The target was a flagellar motor switch protein FliG C-terminal domain-containing protein from unclassified Rhodospirillales, possibly a single domain of it.

Target sequence: MDVSVNKTGQNTYVVALGEKRAVLNDKDMKKLLRQVVETLLPDVIKLAPRPEDLPFRLKHANIVGVQTFLKSVDHAELVVFLKATEKDGPLQKKMQGAMDPASRKAMTEDLAQLAKAEQPPAMVERAFKNLTLKLNELEASGVIAYDT

Starting minibinder sequence: NKEEKEARKKVLEGLLRIYLFFEEGKYVEAALAANRVLEDIEKNPKKFGDEFKAIFRRFLRYLVPEFEKFKKKNSSLIKYIIKKIREAIKKLSQ

Computed backbone of the complex, before any changes:
Amino acid sequence: MDVSVNKTGQNTYVVALGEKRAVLNDKDMKKLLRQVVETLLPDVIKLAPRPEDLPFRLKHANIVGVQTFLKSVDHAELVVFLKATEKDGPLQKKMQGAMDPASRKAMTEDLAQLAKAEQPPAMVERAFKNLTLKLNELEASGVIAYDT
Amino acid sequence: NKEEKEARKKVLEGLLRIYLFFEEGKYVEAALAANRVLEDIEKNPKKFGDEFKAIFRRFLRYLVPEFEKFKKKNSSLIKYIIKKIREAIKKLSQ
């Protein structure tokens, strides 16, 4: 079956499917695109947070939410995460700034102990996964938000 | 080759995702999707040829005004992603 899409005006498109034709505007074309993507590429329209997104999400989350996050997660996994992201200065500054002084001191000491050792990739992956699960939970409850 | 085709496919899917999120007004999701695409290209620049980089640069220039539409809602997030996009445009032009 022949298929074509042609813009015929400022806000006018003709979609041809064999002998049948439909006239669409910009809004109709966007709906069509979305339906095609939902059918052929369903994962594209769903943005499930990935562990790799964790630095971005934490850097832009509200500070009170980050404080709650830091109190809610496993300390050992947080140490692994912060070591794995040590080159991300803005992240490090925000995370440590959101800790109470005693927790910050403990974190600094634990990070110094890891400076000589490369962490196993599986341990890093598990830390990112578990921290992501907690962040997802706090986001769903509204504790974590990305408003200024 | 196969690795280059897969890398290009992932970036193209990311660009489509960014566009669709903008059409829904989901600017946080769009910013996250944009950050993923930028990081993927930065990690493995050798997987992308000059023609693809030129197309990608044109799309990045399109994204700046689209993100600007949401600046009043979250100026720090929007400022961050626009800065990162502009830096990427500059690197791709070298």

All structures and binding outcomes were computed, and none were measured.

## Candidate 1

The binder mutations were R17→D and Y80→I. R17, in helix 1, had hydrogen-bonded to the backbone of target V44 and lain against V44 and L47. Y80, in helix 4, had contacted target F56 and H60.

Predicted binding was greatly diminished, and the starting design remained the parent sequence. The complex could not be modelled with confidence. Aspartate lacks arginine's reach and side-chain hydrogen-bond donors, which may have mattered, but the two mutations were not tested separately.

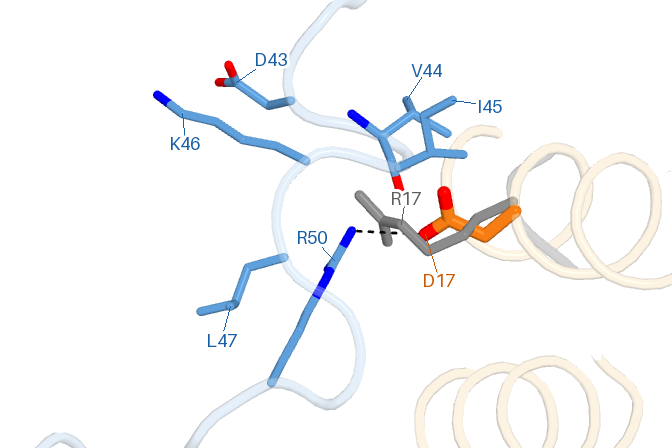
R17→D near target V44, K46 and L47, with the old side chain gray, the new one orange and target residues blue. Throughout, dashed lines are the polar contacts of just the one model drawn; a bond that most other predictions lack is treated as absent in the text.

## Candidate 2

L77→I and Y80→N altered two residues in binder helix 4, both of which had rested on target F56 and H60.

With this pair, affinity was expected to hold roughly steady, and neither mutation was kept. I77 preserved leucine's contacts, while N80 left F56 and hydrogen-bonded to H60. New polar interactions may have offset the lost aromatic packing.

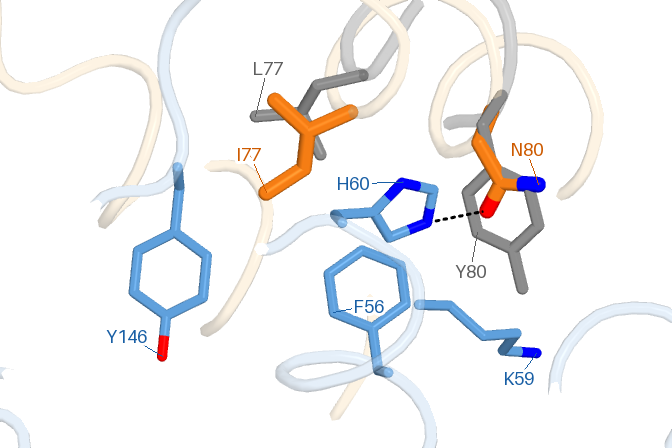
L77→I and Y80→N near target F56 and H60.

## Candidate 3

V28→F in binder helix 2 was combined with Y80→H. V28 had touched only target Y146, and Y80 had touched target F56 and H60.

Modelled binding improved, and this candidate became the parent sequence. F28 retained Y146 and also reached target F56, R57 and H60, whereas H80 kept only F56. The larger ring plausibly filled space among these largely aromatic residues, although its contribution could not be separated from that of H80.

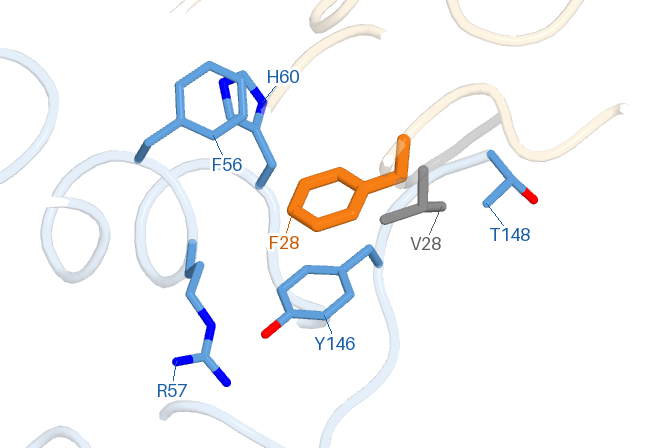
V28→F near target F56, R57, H60 and Y146.

## Candidate 4

The binder mutations were L32→I and D50→E. L32, in helix 2, had packed against target L47, D53 and F56, while D50, in helix 3, had no stable target contact.

Predicted binding was diminished, and the parent sequence was retained. I32 lost target D53, and binder F28 lost target F56, R57 and H60. E50 remained out of contact. Isoleucine's branching near the backbone may have disturbed the local fit, though an effect of E50 was not excluded.

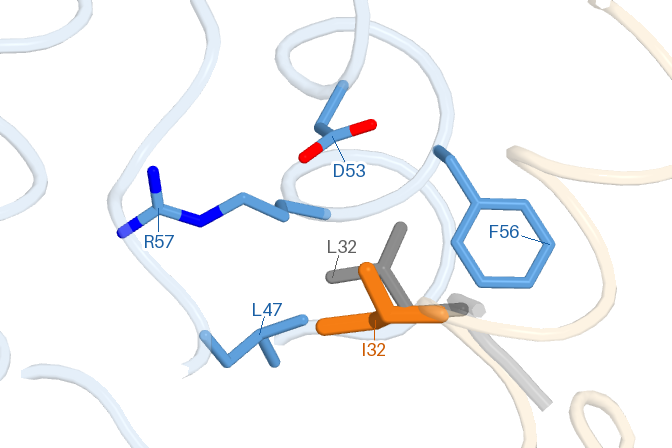
L32→I near target L47, D53 and F56.

## Candidate 5

R36→K changed a residue in binder helix 2. The arginine had formed a salt bridge with target D53, hydrogen-bonded to the backbone of target A48, and contacted L47 and the like-charged R50.

Affinity was expected to fall, and the mutation was discarded. K36 contacted only target R50. Lysine apparently retained the unfavorable proximity of positive charges without the compensating bonds to A48 and D53.

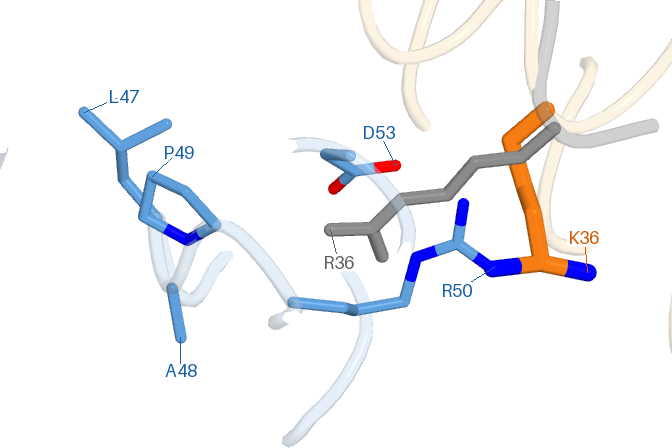
R36→K near target A48, R50 and D53.

## Candidate 6

R36→Q placed a neutral amide at the same binder position, where arginine had bonded to target A48 and D53 alongside R50.

Modelled binding was essentially unaffected, so the parent sequence stood. Q36 kept the backbone hydrogen bond to A48 and replaced the D53 salt bridge with a hydrogen bond. Relief of repulsion from R50 may have balanced the loss of the ion pair.

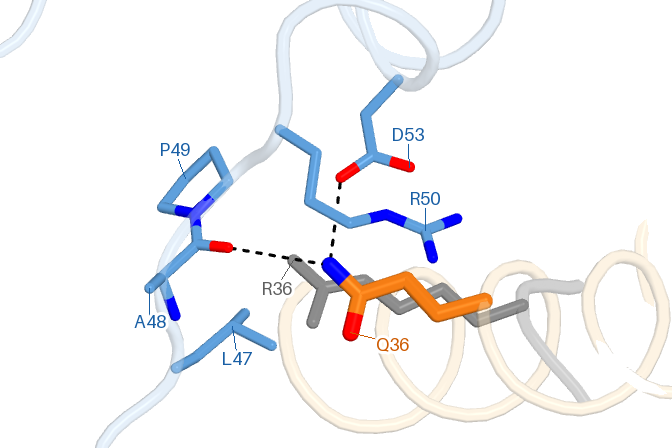
R36→Q near target A48, R50 and D53.

## Candidate 7

N74→G removed a binder loop side chain that, in the parent sequence, lay against target T148.

Predicted binding was preserved, and the mutation was not adopted. G74 made no lasting target contact, suggesting that the interaction with the target's C-terminus contributed little.

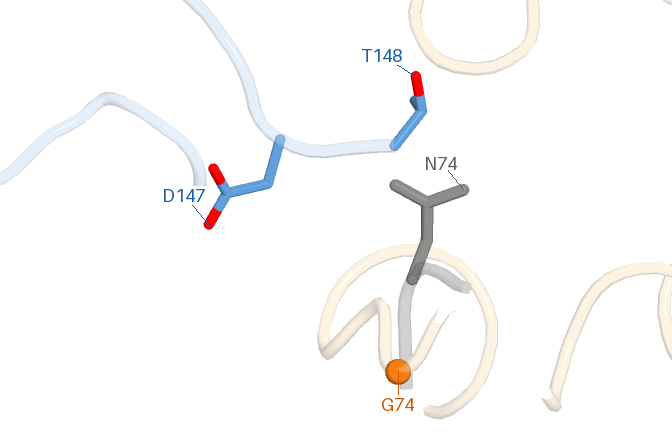
N74→G near target D147 and T148.

## Candidate 8

V11→I enlarged a residue in binder helix 1 that had no persistent contact with the target.

Affinity was expected to stay about level, and the parent sequence was unchanged. I11 also remained out of contact, consistent with a conservative substitution away from the interface.

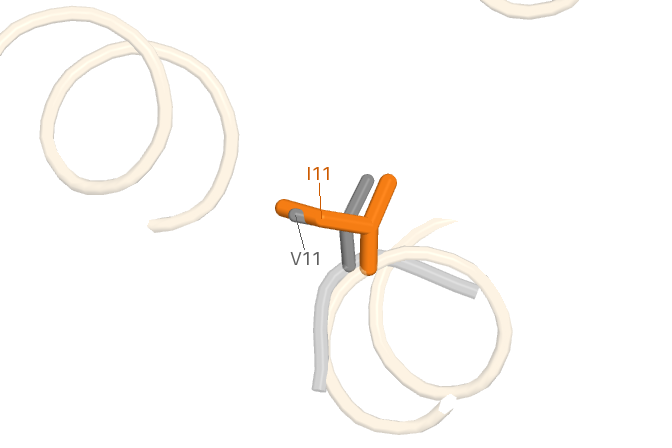
V11→I, with no target residue close enough to be drawn.

## Candidate 9

K73→E reversed the charge of a binder loop residue that had only grazed target T148.

Modelled binding improved, and E73 entered the parent sequence. It made no stable target contact itself. Elsewhere, binder E39 gained a salt bridge with target R50, binder A31 met target F56, and binder L77 shifted from F56 to D147. Binder L16 and N35 loosened from target V37 and F56, respectively. The benefit may have been indirect, arising from altered charge or a small repositioning.

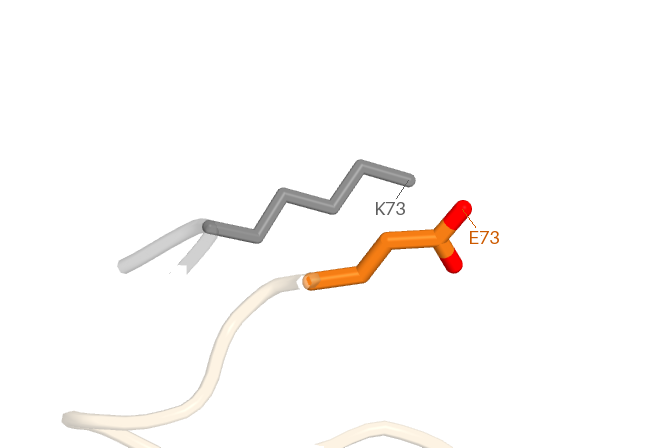
K73→E, with no target residue close enough to be drawn.

## Candidate 10

E29→D shortened a side chain in binder helix 2 that had rested against target L47.

Predicted binding was diminished, and E29 was retained. D29 scarcely reached L47. Glutamate's additional methylene group probably supplied nonpolar contact with the leucine, and aspartate is also less favorable in a helix.

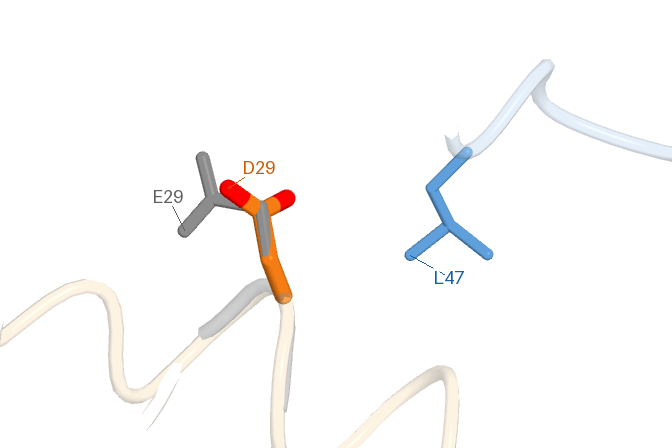
E29→D near target L47.

## Candidate 11

N35→H introduced a ring in binder helix 2, where asparagine had made only marginal contact with target F56.

Affinity was expected to fall sharply, and the mutation was rejected. H35 did pack against F56, and binder H80 gained target H60, so the contacts did not readily explain the result. The ring may have been too bulky for a patch already shared by binder F28, A31 and H80.

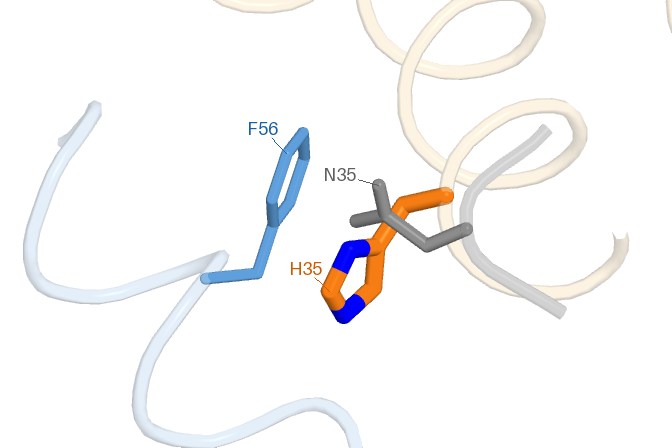
N35→H near target F56.

## Candidate 12

R36→Q was tested again, now in the parent sequence containing E73. Binder R36 still bonded to target A48 and D53 and contacted L47 and R50.

Modelled binding improved, and Q36 was carried forward. It hydrogen-bonded to the A48 backbone and to D53, and lay against R50 without a competing positive charge. Binder L32 also moved from target F56 to R57. With binder E39 now paired to R50, a neutral neighbor may have been more useful than in candidate 6, although the contacts did not establish why the outcomes differed.

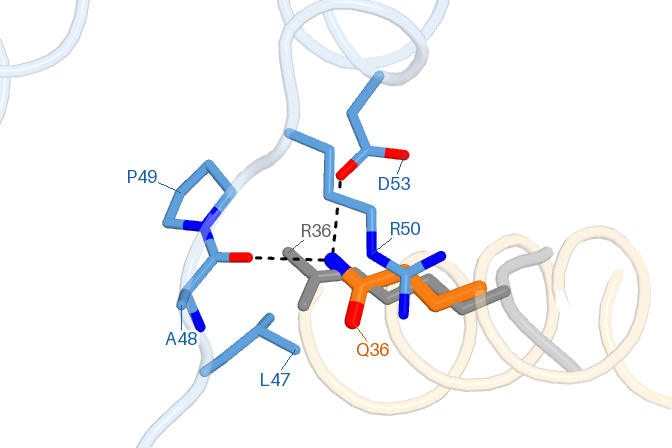
R36→Q in the E73 background, near target A48, R50 and D53.

## Candidate 13

K5→E reversed a charge near the start of binder helix 1, at a position without stable target contacts.

Predicted binding was greatly diminished, and K5 was retained. E5 likewise did not engage the target, and the interface contacts offered no explanation.

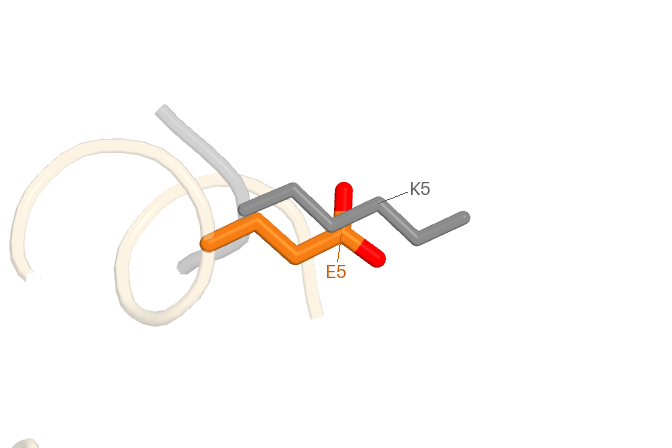
K5→E, with no target residue close enough to be drawn.

## Candidate 14

A31→G removed a methyl group in binder helix 2 that had packed against target F56.

Affinity was expected to drop steeply, and the parent sequence was kept. G31 hardly touched F56, and binder L32 shifted from target R57 back to F56. The loss of a close nonpolar contact, together with glycine's tendency to destabilize helices, was a likely cause.

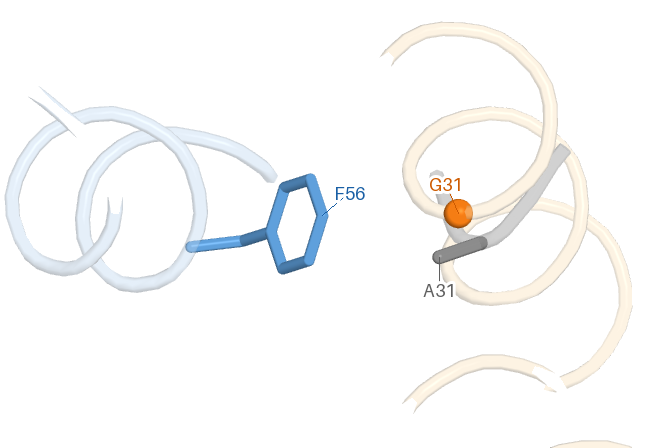
A31→G near target F56.

## Candidate 15

F21→W enlarged an aromatic residue in binder helix 1 that had lain against target L47.

Modelled binding was compromised, and the mutation was not retained. W21 kept L47, contacted target I45 and hydrogen-bonded to its backbone, while binder L32 lost target R57. Accommodating the larger ring may have cost more than the added interactions returned.

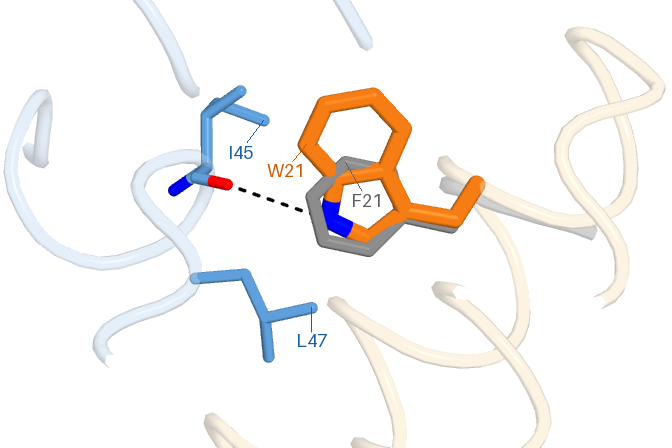
F21→W near target I45 and L47.

## Final design and target preferences

The best design was candidate 12, carrying V28→F, R36→Q, K73→E and Y80→H. Its interface was modelled with confidence, and its predicted binding was far better than that of the starting design.

Final sequence: NKEEKEARKKVLEGLLRIYLFFEEGKYFEAALAANQVLEDIEKNPKKFGDEFKAIFRRFLRYLVPEFEKFKKENSSLIKHIIKKIREAIKKLSQ

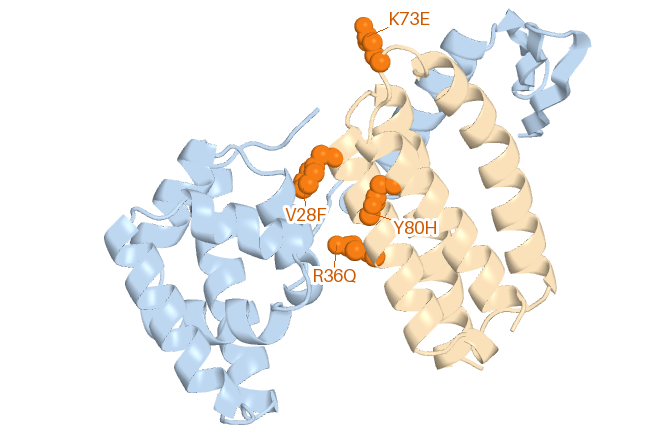
The final complex, with the target pale blue, the binder pale orange and side chains differing from the start shown as orange spheres.

The predictions favored a largely nonpolar interface with polar partners around it. In binder helix 1, L16, Y19 and L20 covered target L33, V37 and V44, while E23 and E24 paired with target K30 and R34, although these binder positions were never varied. Binder R17 bonded to the backbone of target V44 and K46. Against target L47, the models preferred phenylalanine to tryptophan at binder position 21 and glutamate to aspartate at 29.

Around target F56, they favored alanine at binder position 31 and, with the caveat that these were tested in paired mutations, phenylalanine at 28, leucine at 32 and histidine at 80. Position 36 was best served by a neutral side chain able to hydrogen-bond to target A48 and D53, with acidic binder E39 and D40 engaging target R50.

The predictions disfavored glycine at binder position 31, histidine at 35, lysine at 36, and R17→D combined with Y80→I. Added contacts did not reliably improve predicted binding, and charges outside the interface also mattered: glutamate was favored at binder position 73 but strongly disfavored at position 5.